The starting design is a 92-residue helical minibinder that lays its fourth helix across a DUF1652 domain-containing protein from the Stutzerimonas stutzeri group. Every structure and outcome here comes from a structural model, so each is a plausible prediction that no experiment has checked.

Target: MSTRIRLPEALAELRQYFLPLRLEAITTSPSTVSLTLIDPRAERATIDDIACGPTLDRSELFALIGQIEARLRLTKPDMLDWLLTHQETSTGR

Starting design: SRAEEIGELLYRLMEELRGSPERAEILIRILYAVFDQYAEDDDVLAILDEVAGELLDYQKRNGGPRAIILAILRFRRRVRFWRPFRRRYRNQ

Folding the sequences together gives this model.
Amino acid sequence: MSTRIRLPEALAELRQYFLPLRLEAITTSPSTVSLTLIDPRAERATIDDIACGPTLDRSELFALIGQIEARLRLTKPDMLDWLLTHQETSTGR
Amino acid sequence: SRAEEIGELLYRLMEELRGSPERAEILIRILYAVFDQYAEDDDVLAILDEVAGELLDYQKRNGGPRAIILAILRFRRRVRFWRPFRRRYRNQ
């Protein structure tokens, strides 16, 4: 049985996932969100019109994460690179 | 056990596939498939993190392409996020 969580909890988990990038989220309709990611160099990436249901399971959550990462690769690839390589240094592992 | 069998298979595949970028990409896809299939098995998740770490170390030591290194780091981030997530929401 897959774990399902409600959208507000999923957004909180996304904020954790994308640390140390700062993630700001606005629900723009019952089924869409707009996300802004901000790195320590104050670069910003805004991702609009992300489709999202009221609850998510593992597959849907990782699809959402993958969509965010794909859009970052297209628009702010250095931000994505920094995020991924930062996990290596900040965890020490 | 299932986790031991998967571990043995993944380490054998790593030895066969890690030596070139194309083969390493195949291995990374296999890691994702195993993750999708065994997402609720803590022993398999631990093995996935371990194998990804070994693959990462190999690529860094052997001058592997940055795209491969980033793909491995991306995979590890997902596995390491998912394990505590499951525990936070297990009873909800």

Along that fourth helix, Leu70 and Leu73 rest near the target's Leu84, while Arg77 hydrogen-bonds to the target's backbone. Farther along, the binder's Phe81, Trp82 and Phe85 cover a largely hydrophobic patch that includes the target's Ile5, Tyr17, Leu61 and Phe62. Several binder arginines pair with acidic target side chains, and the second and third helices add a few contacts. This design is the current lead to begin with, and all replacements are in the binder.

Q: Asp36, on the binder's second helix, forms a salt bridge with the target's Arg58. What does D36K do?

A: It is predicted to weaken binding. Lys36 finds no lasting partner, the binder shifts, and its Ala39 loses touch with the target's Arg58. Trading an attractive charge for a repulsive one is the likely cause.

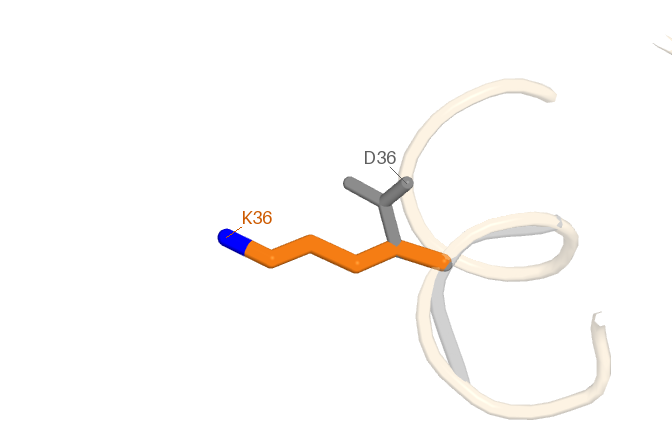
D36K with the two binders overlaid, the old side chain gray and the new orange; target residues, blue in close-ups, are too distant to appear here. Here and below, any dashes link polar atoms that lie close in one sampled model; a bond that most other predictions lack is treated as absent in the text.

Q: On the fourth helix, Arg78 meets the target's Phe62 and Glu69, Phe81 fills the hydrophobic patch, and Tyr89 hydrogen-bonds to the target's Glu13. How do R78H, F81L and Y89R fare together?

A: This variant comes out behind in the prediction. His78 lacks the salt bridge to target Glu69, and Leu81 reaches only target Tyr17 and Phe62. Arg89 gains a salt bridge to target Glu9, apparently too little compensation, though the three effects cannot be separated.

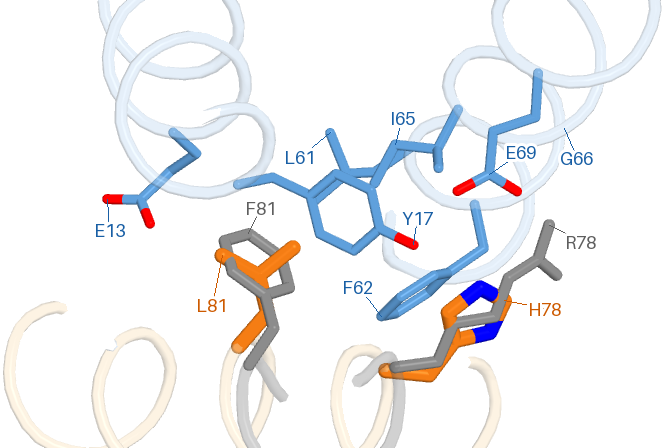
F81L and R78H among target residues including Tyr17, Leu61, Phe62 and Glu69.

Q: The binder's Val34 and Glu50, on the second and third helices, make no lasting target contact, while Lys60 on the third pairs with target Glu88. What comes of V34L, E50D and K60R?

A: A predicted gain, and this variant becomes the current lead. None of the new side chains holds on to the target, so the contacts do not explain the improvement. The salt bridge from position 60 appears dispensable.

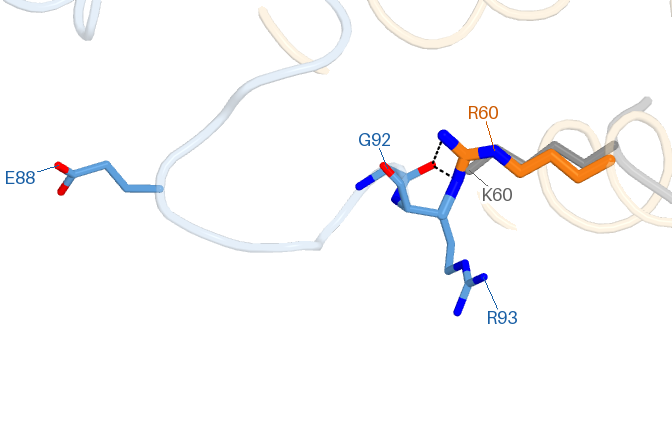
K60R with the target's Glu88, Gly92 and Arg93.

Q: In the current lead, Phe81 nestles against the target's Glu13, Tyr17, Leu61 and Phe62. What if F81Y adds a hydroxyl to its ring?

A: The variant is inferior by the score. Tyr81 hydrogen-bonds to target Glu13 but loses target Leu61. The site probably prefers a wholly nonpolar ring, since a new hydrogen bond need not repay the cost of removing a hydroxyl from water.

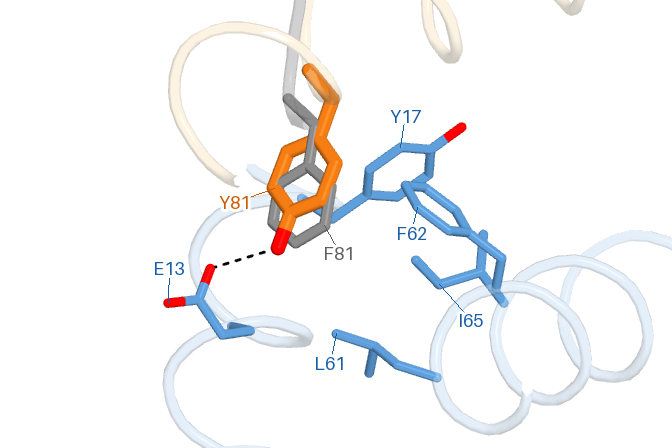
F81Y beside the target's Glu13, Tyr17, Leu61, Phe62 and Ile65.

Q: The binder's Leu73 lies against the target's Leu84 and Thr85. How does L73K turn out?

A: It is less likely to bind, by the model. Lys73 only grazes target Leu84, suggesting that a flexible, charged side chain cannot reproduce leucine's close hydrophobic fit.

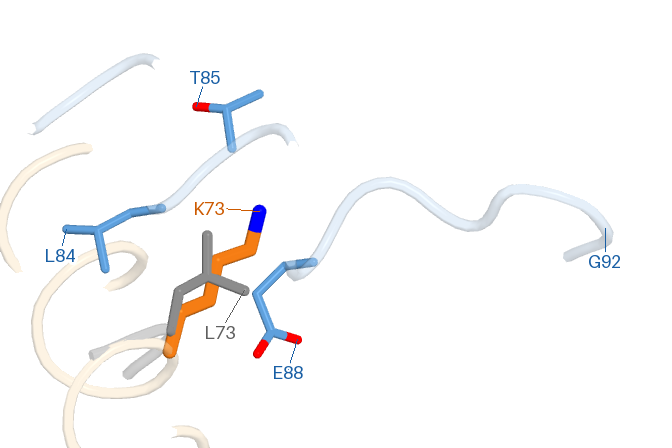
L73K near the target's Leu84, Thr85 and Glu88.

Q: The binder's Arg77 hydrogen-bonds to the backbone of target Tyr17 and Leu19, nearby Arg80 bonds to target Thr91, and Arg90 sits free in the binder's tail. What follows from R77V, R80M and R90E?

A: A large predicted loss. Val77 still touches target Tyr17 and Met80 still touches target Thr91, but their hydrogen bonds are gone, and Glu90 merely brushes target Thr3. Those missing bonds are a plausible cause, although the variant also sheds considerable positive charge.

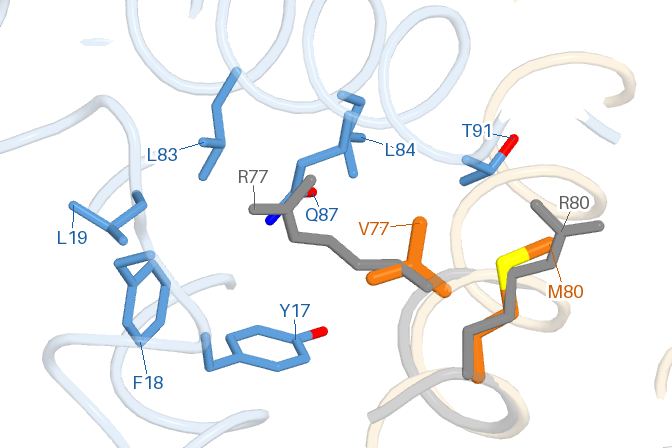
R77V and R80M with target residues including Tyr17, Leu19, Gln87 and Thr91.

Q: Early in the fourth helix, Arg66 pairs with target Asp81, while the binder's Phe81 and Phe85 cover the hydrophobic patch. What about R66N, F81N and F85N?

A: The variant comes out far behind in the prediction. The binder docks differently, with Asn66 bonding to target Glu13 and Arg58, Asn81 bonding to target Arg73, and Asn85 left unpartnered. Small polar groups probably cannot hold the patch that the two rings covered.

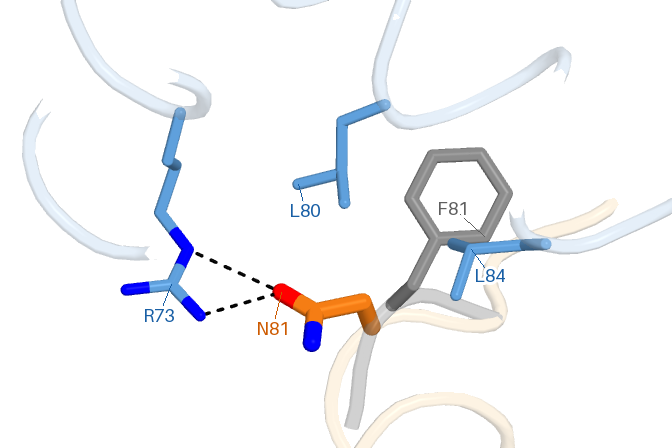
F81N, with the binders overlaid, near the target's Arg73, Leu80 and Leu84.

Q: The current lead's Arg60 has no regular partner, its Leu73 meets target Leu84 and Thr85, and its Phe81 occupies the patch. Where do R60P, L73M and F81L take the design?

A: They are predicted to weaken binding greatly. Met73 keeps only target Thr85, and Leu81 falls short of target Leu61. Proline may also disturb the third helix because it lacks a backbone hydrogen-bond donor, but no single replacement can take the blame.

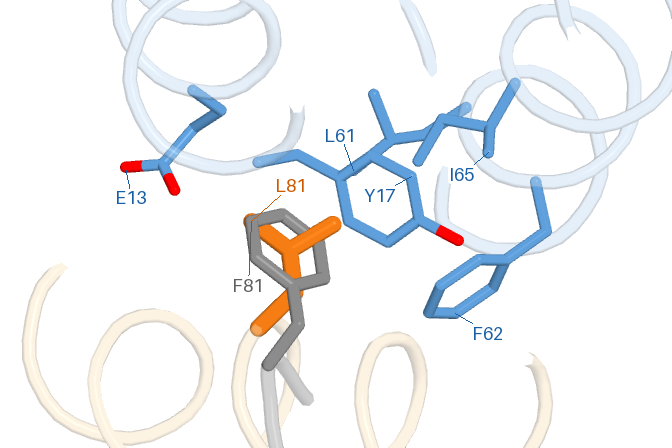
F81L amid the target's Glu13, Tyr17, Leu61 and Phe62.

Q: On the fourth helix, Arg76 has no lasting contact, Arg77 grips the target's backbone, and Phe85 touches target Ile5, Glu13 and Leu61. What happens with R76V, R77E and F85R?

A: This variant is far inferior by the score, and the model cannot place it reliably. Glutamate cannot donate arginine's hydrogen bonds, and position 85 now brings a charge to a mostly nonpolar surface. Either could contribute.

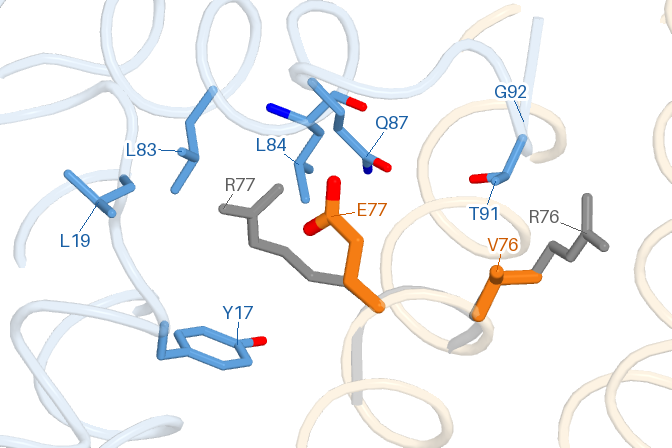
R77E and R76V, overlaid on the earlier pose, near the target's Tyr17, Leu19, Gln87 and Thr91.

Q: The binder's Asp36 and Arg66 form salt bridges with target Arg58 and Asp81, respectively, and its Arg77 bonds to the target's backbone. What is the effect of D36K, R66E and R77T?

A: The variant is much less likely to bind, by the model, and its position is uncertain. Two attractive pairs would become repulsive in the old arrangement, and threonine is probably too short to reach the backbone.

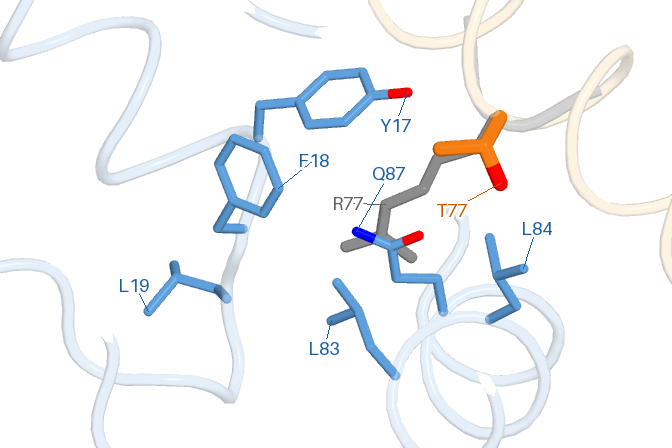
R77T with the target's Tyr17, Leu19, Leu83 and Gln87.

Q: Besides making its backbone hydrogen bonds, the binder's Arg77 leans on target Tyr17 and Leu83. What does R77I do alone?

A: It brings a large predicted loss, with no dependable docking arrangement. This isolates Arg77 as important. Isoleucine offers nonpolar surface, but the site seems to need arginine's long reach and hydrogen-bonding tip.

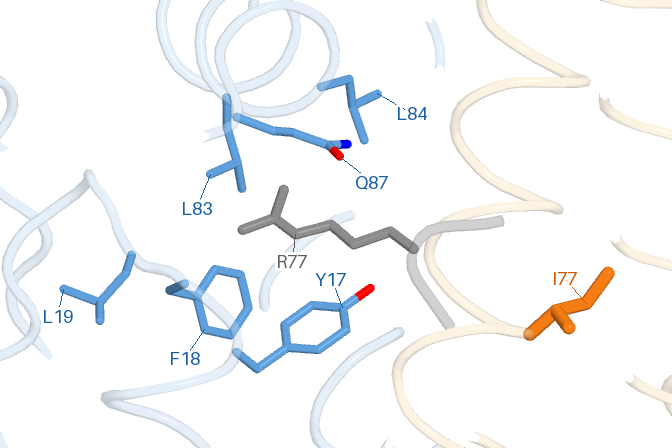
R77I, overlaid on the earlier pose, beside the target's Tyr17, Phe18, Leu19 and Leu83.

Q: The binder's Arg77 holds the target's backbone, its Trp82 lies against target Arg58 and Phe62, and its Arg88 pairs with target Glu13. How do R77I, W82K and R88N perform?

A: They come out far behind in the prediction, again without a trustworthy placement. Since R77I did that alone, the result says little about the other two replacements.

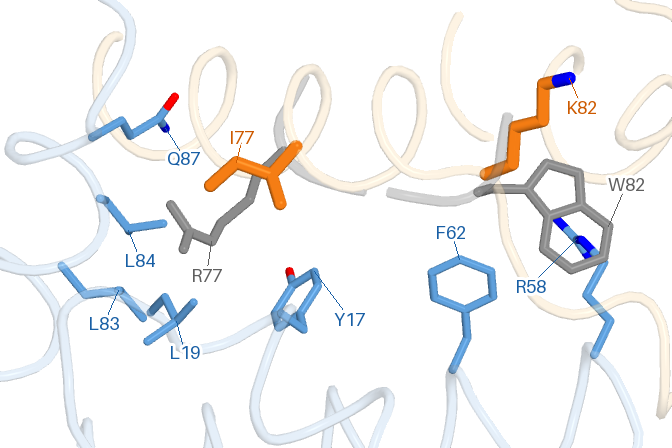
R77I and W82K, overlaid on the earlier pose, with the target's Tyr17, Leu19, Arg58 and Phe62.

Q: Phe35 on the binder's second helix touches target Phe62, while Arg66 and Leu70 on the fourth meet target Asp81 and Leu84, respectively. What do F35I, R66K and L70F yield?

A: A variant that is inferior by the score. Phe70 touches target Asp81 and Leu84, but Ile35 and Lys66 both disengage, and the binder's Phe81 loses target Leu61. Keeping a side chain's charge or greasiness may not suffice when its shape changes.

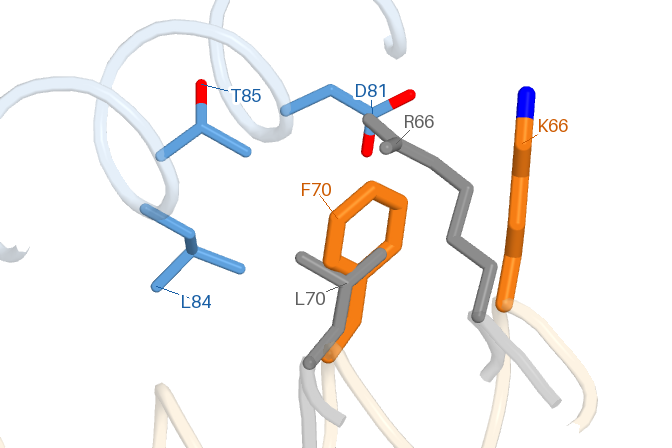
L70F and R66K next to the target's Asp81, Leu84 and Thr85.

Q: The binder's Trp82 spreads its broad ring over target Arg58 and Phe62. What does the model make of W82D?

A: It is predicted to weaken binding. The binder adopts a different orientation, with Asp82 beside target Leu84. Aspartate could in principle pair with target Arg58, but the ring's broad contact appears to matter more.

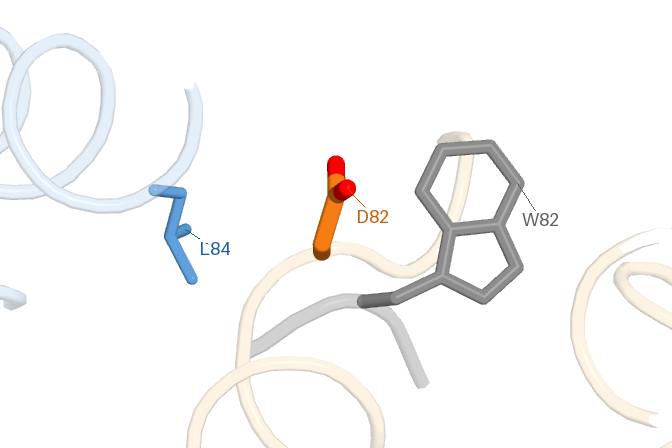
W82D, with the binders overlaid, beside the target's Leu84.

Q: Glu54, on the binder's third helix, makes no persistent contact with the target. What happens when E54D shortens it by one carbon?

A: The result is a large predicted gain, and this variant becomes the current lead. Asp54 also stays clear of the target, but the binder's Phe35 now touches target Arg58 and forms a backbone hydrogen bond with it. A subtle adjustment of the helices could be responsible, though the contacts do not show how.

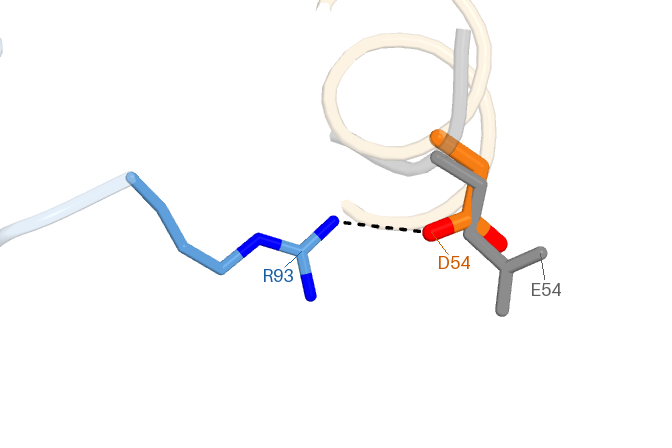
E54D with the target's Arg93.

Q: The binder's Met14 and Arg18 on the first helix, and Pro84 on the fourth, have no regular target partners. How do M14L, R18A and P84A compare?

A: The prediction is about level, so the current lead stays. The new side chains also remain off the interface. Binder Leu73 loses touch with target Glu88, and binder Arg77 no longer leans on target Gln87, apparently at little net cost.

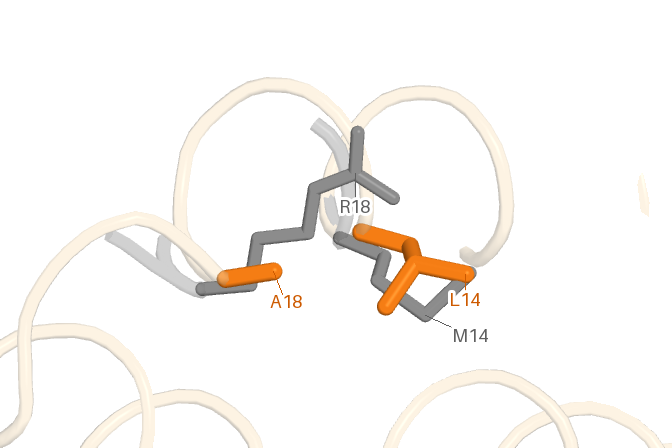
M14L and R18A, with no target residue close enough to draw.

The best design overall carries V34L, E50D, E54D and K60R. It comes out far ahead of the start in the prediction, with a confidently modelled interface, although none of these four residues makes lasting contact with the target.

Final design: SRAEEIGELLYRLMEELRGSPERAEILIRILYALFDQYAEDDDVLAILDDVAGDLLDYQRRNGGPRAIILAILRFRRRVRFWRPFRRRYRNQ

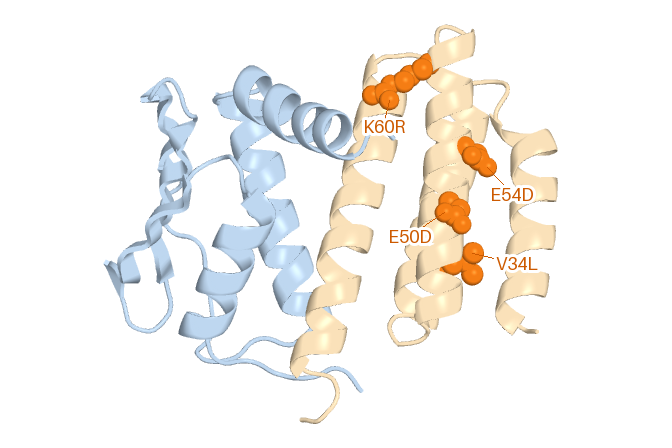
The final complex, with the target pale blue, the binder pale orange and the side chains that differ from the start as orange spheres.

For this target, the predictions favor a helix that combines backbone hydrogen bonding with aromatic cover. Binder position 77 wants arginine, reaching the backbone of target Tyr17 and Leu19. Positions 81 and 82 want phenylalanine and tryptophan around target Phe62, position 73 suits leucine, and position 36 suits an acid facing target Arg58. Single replacements support each of these choices. The case for the binder's Phe35, Phe85 and Tyr89, and for Arg66, Arg78 and Arg88 opposite target acids, rests on contacts and combined replacements.

The model disfavors shrinking the central rings or making them polar, reversing charges in salt bridges and, most clearly, replacing Arg77. Its gains come from keeping that binding face intact and making conservative replacements in the supporting helices.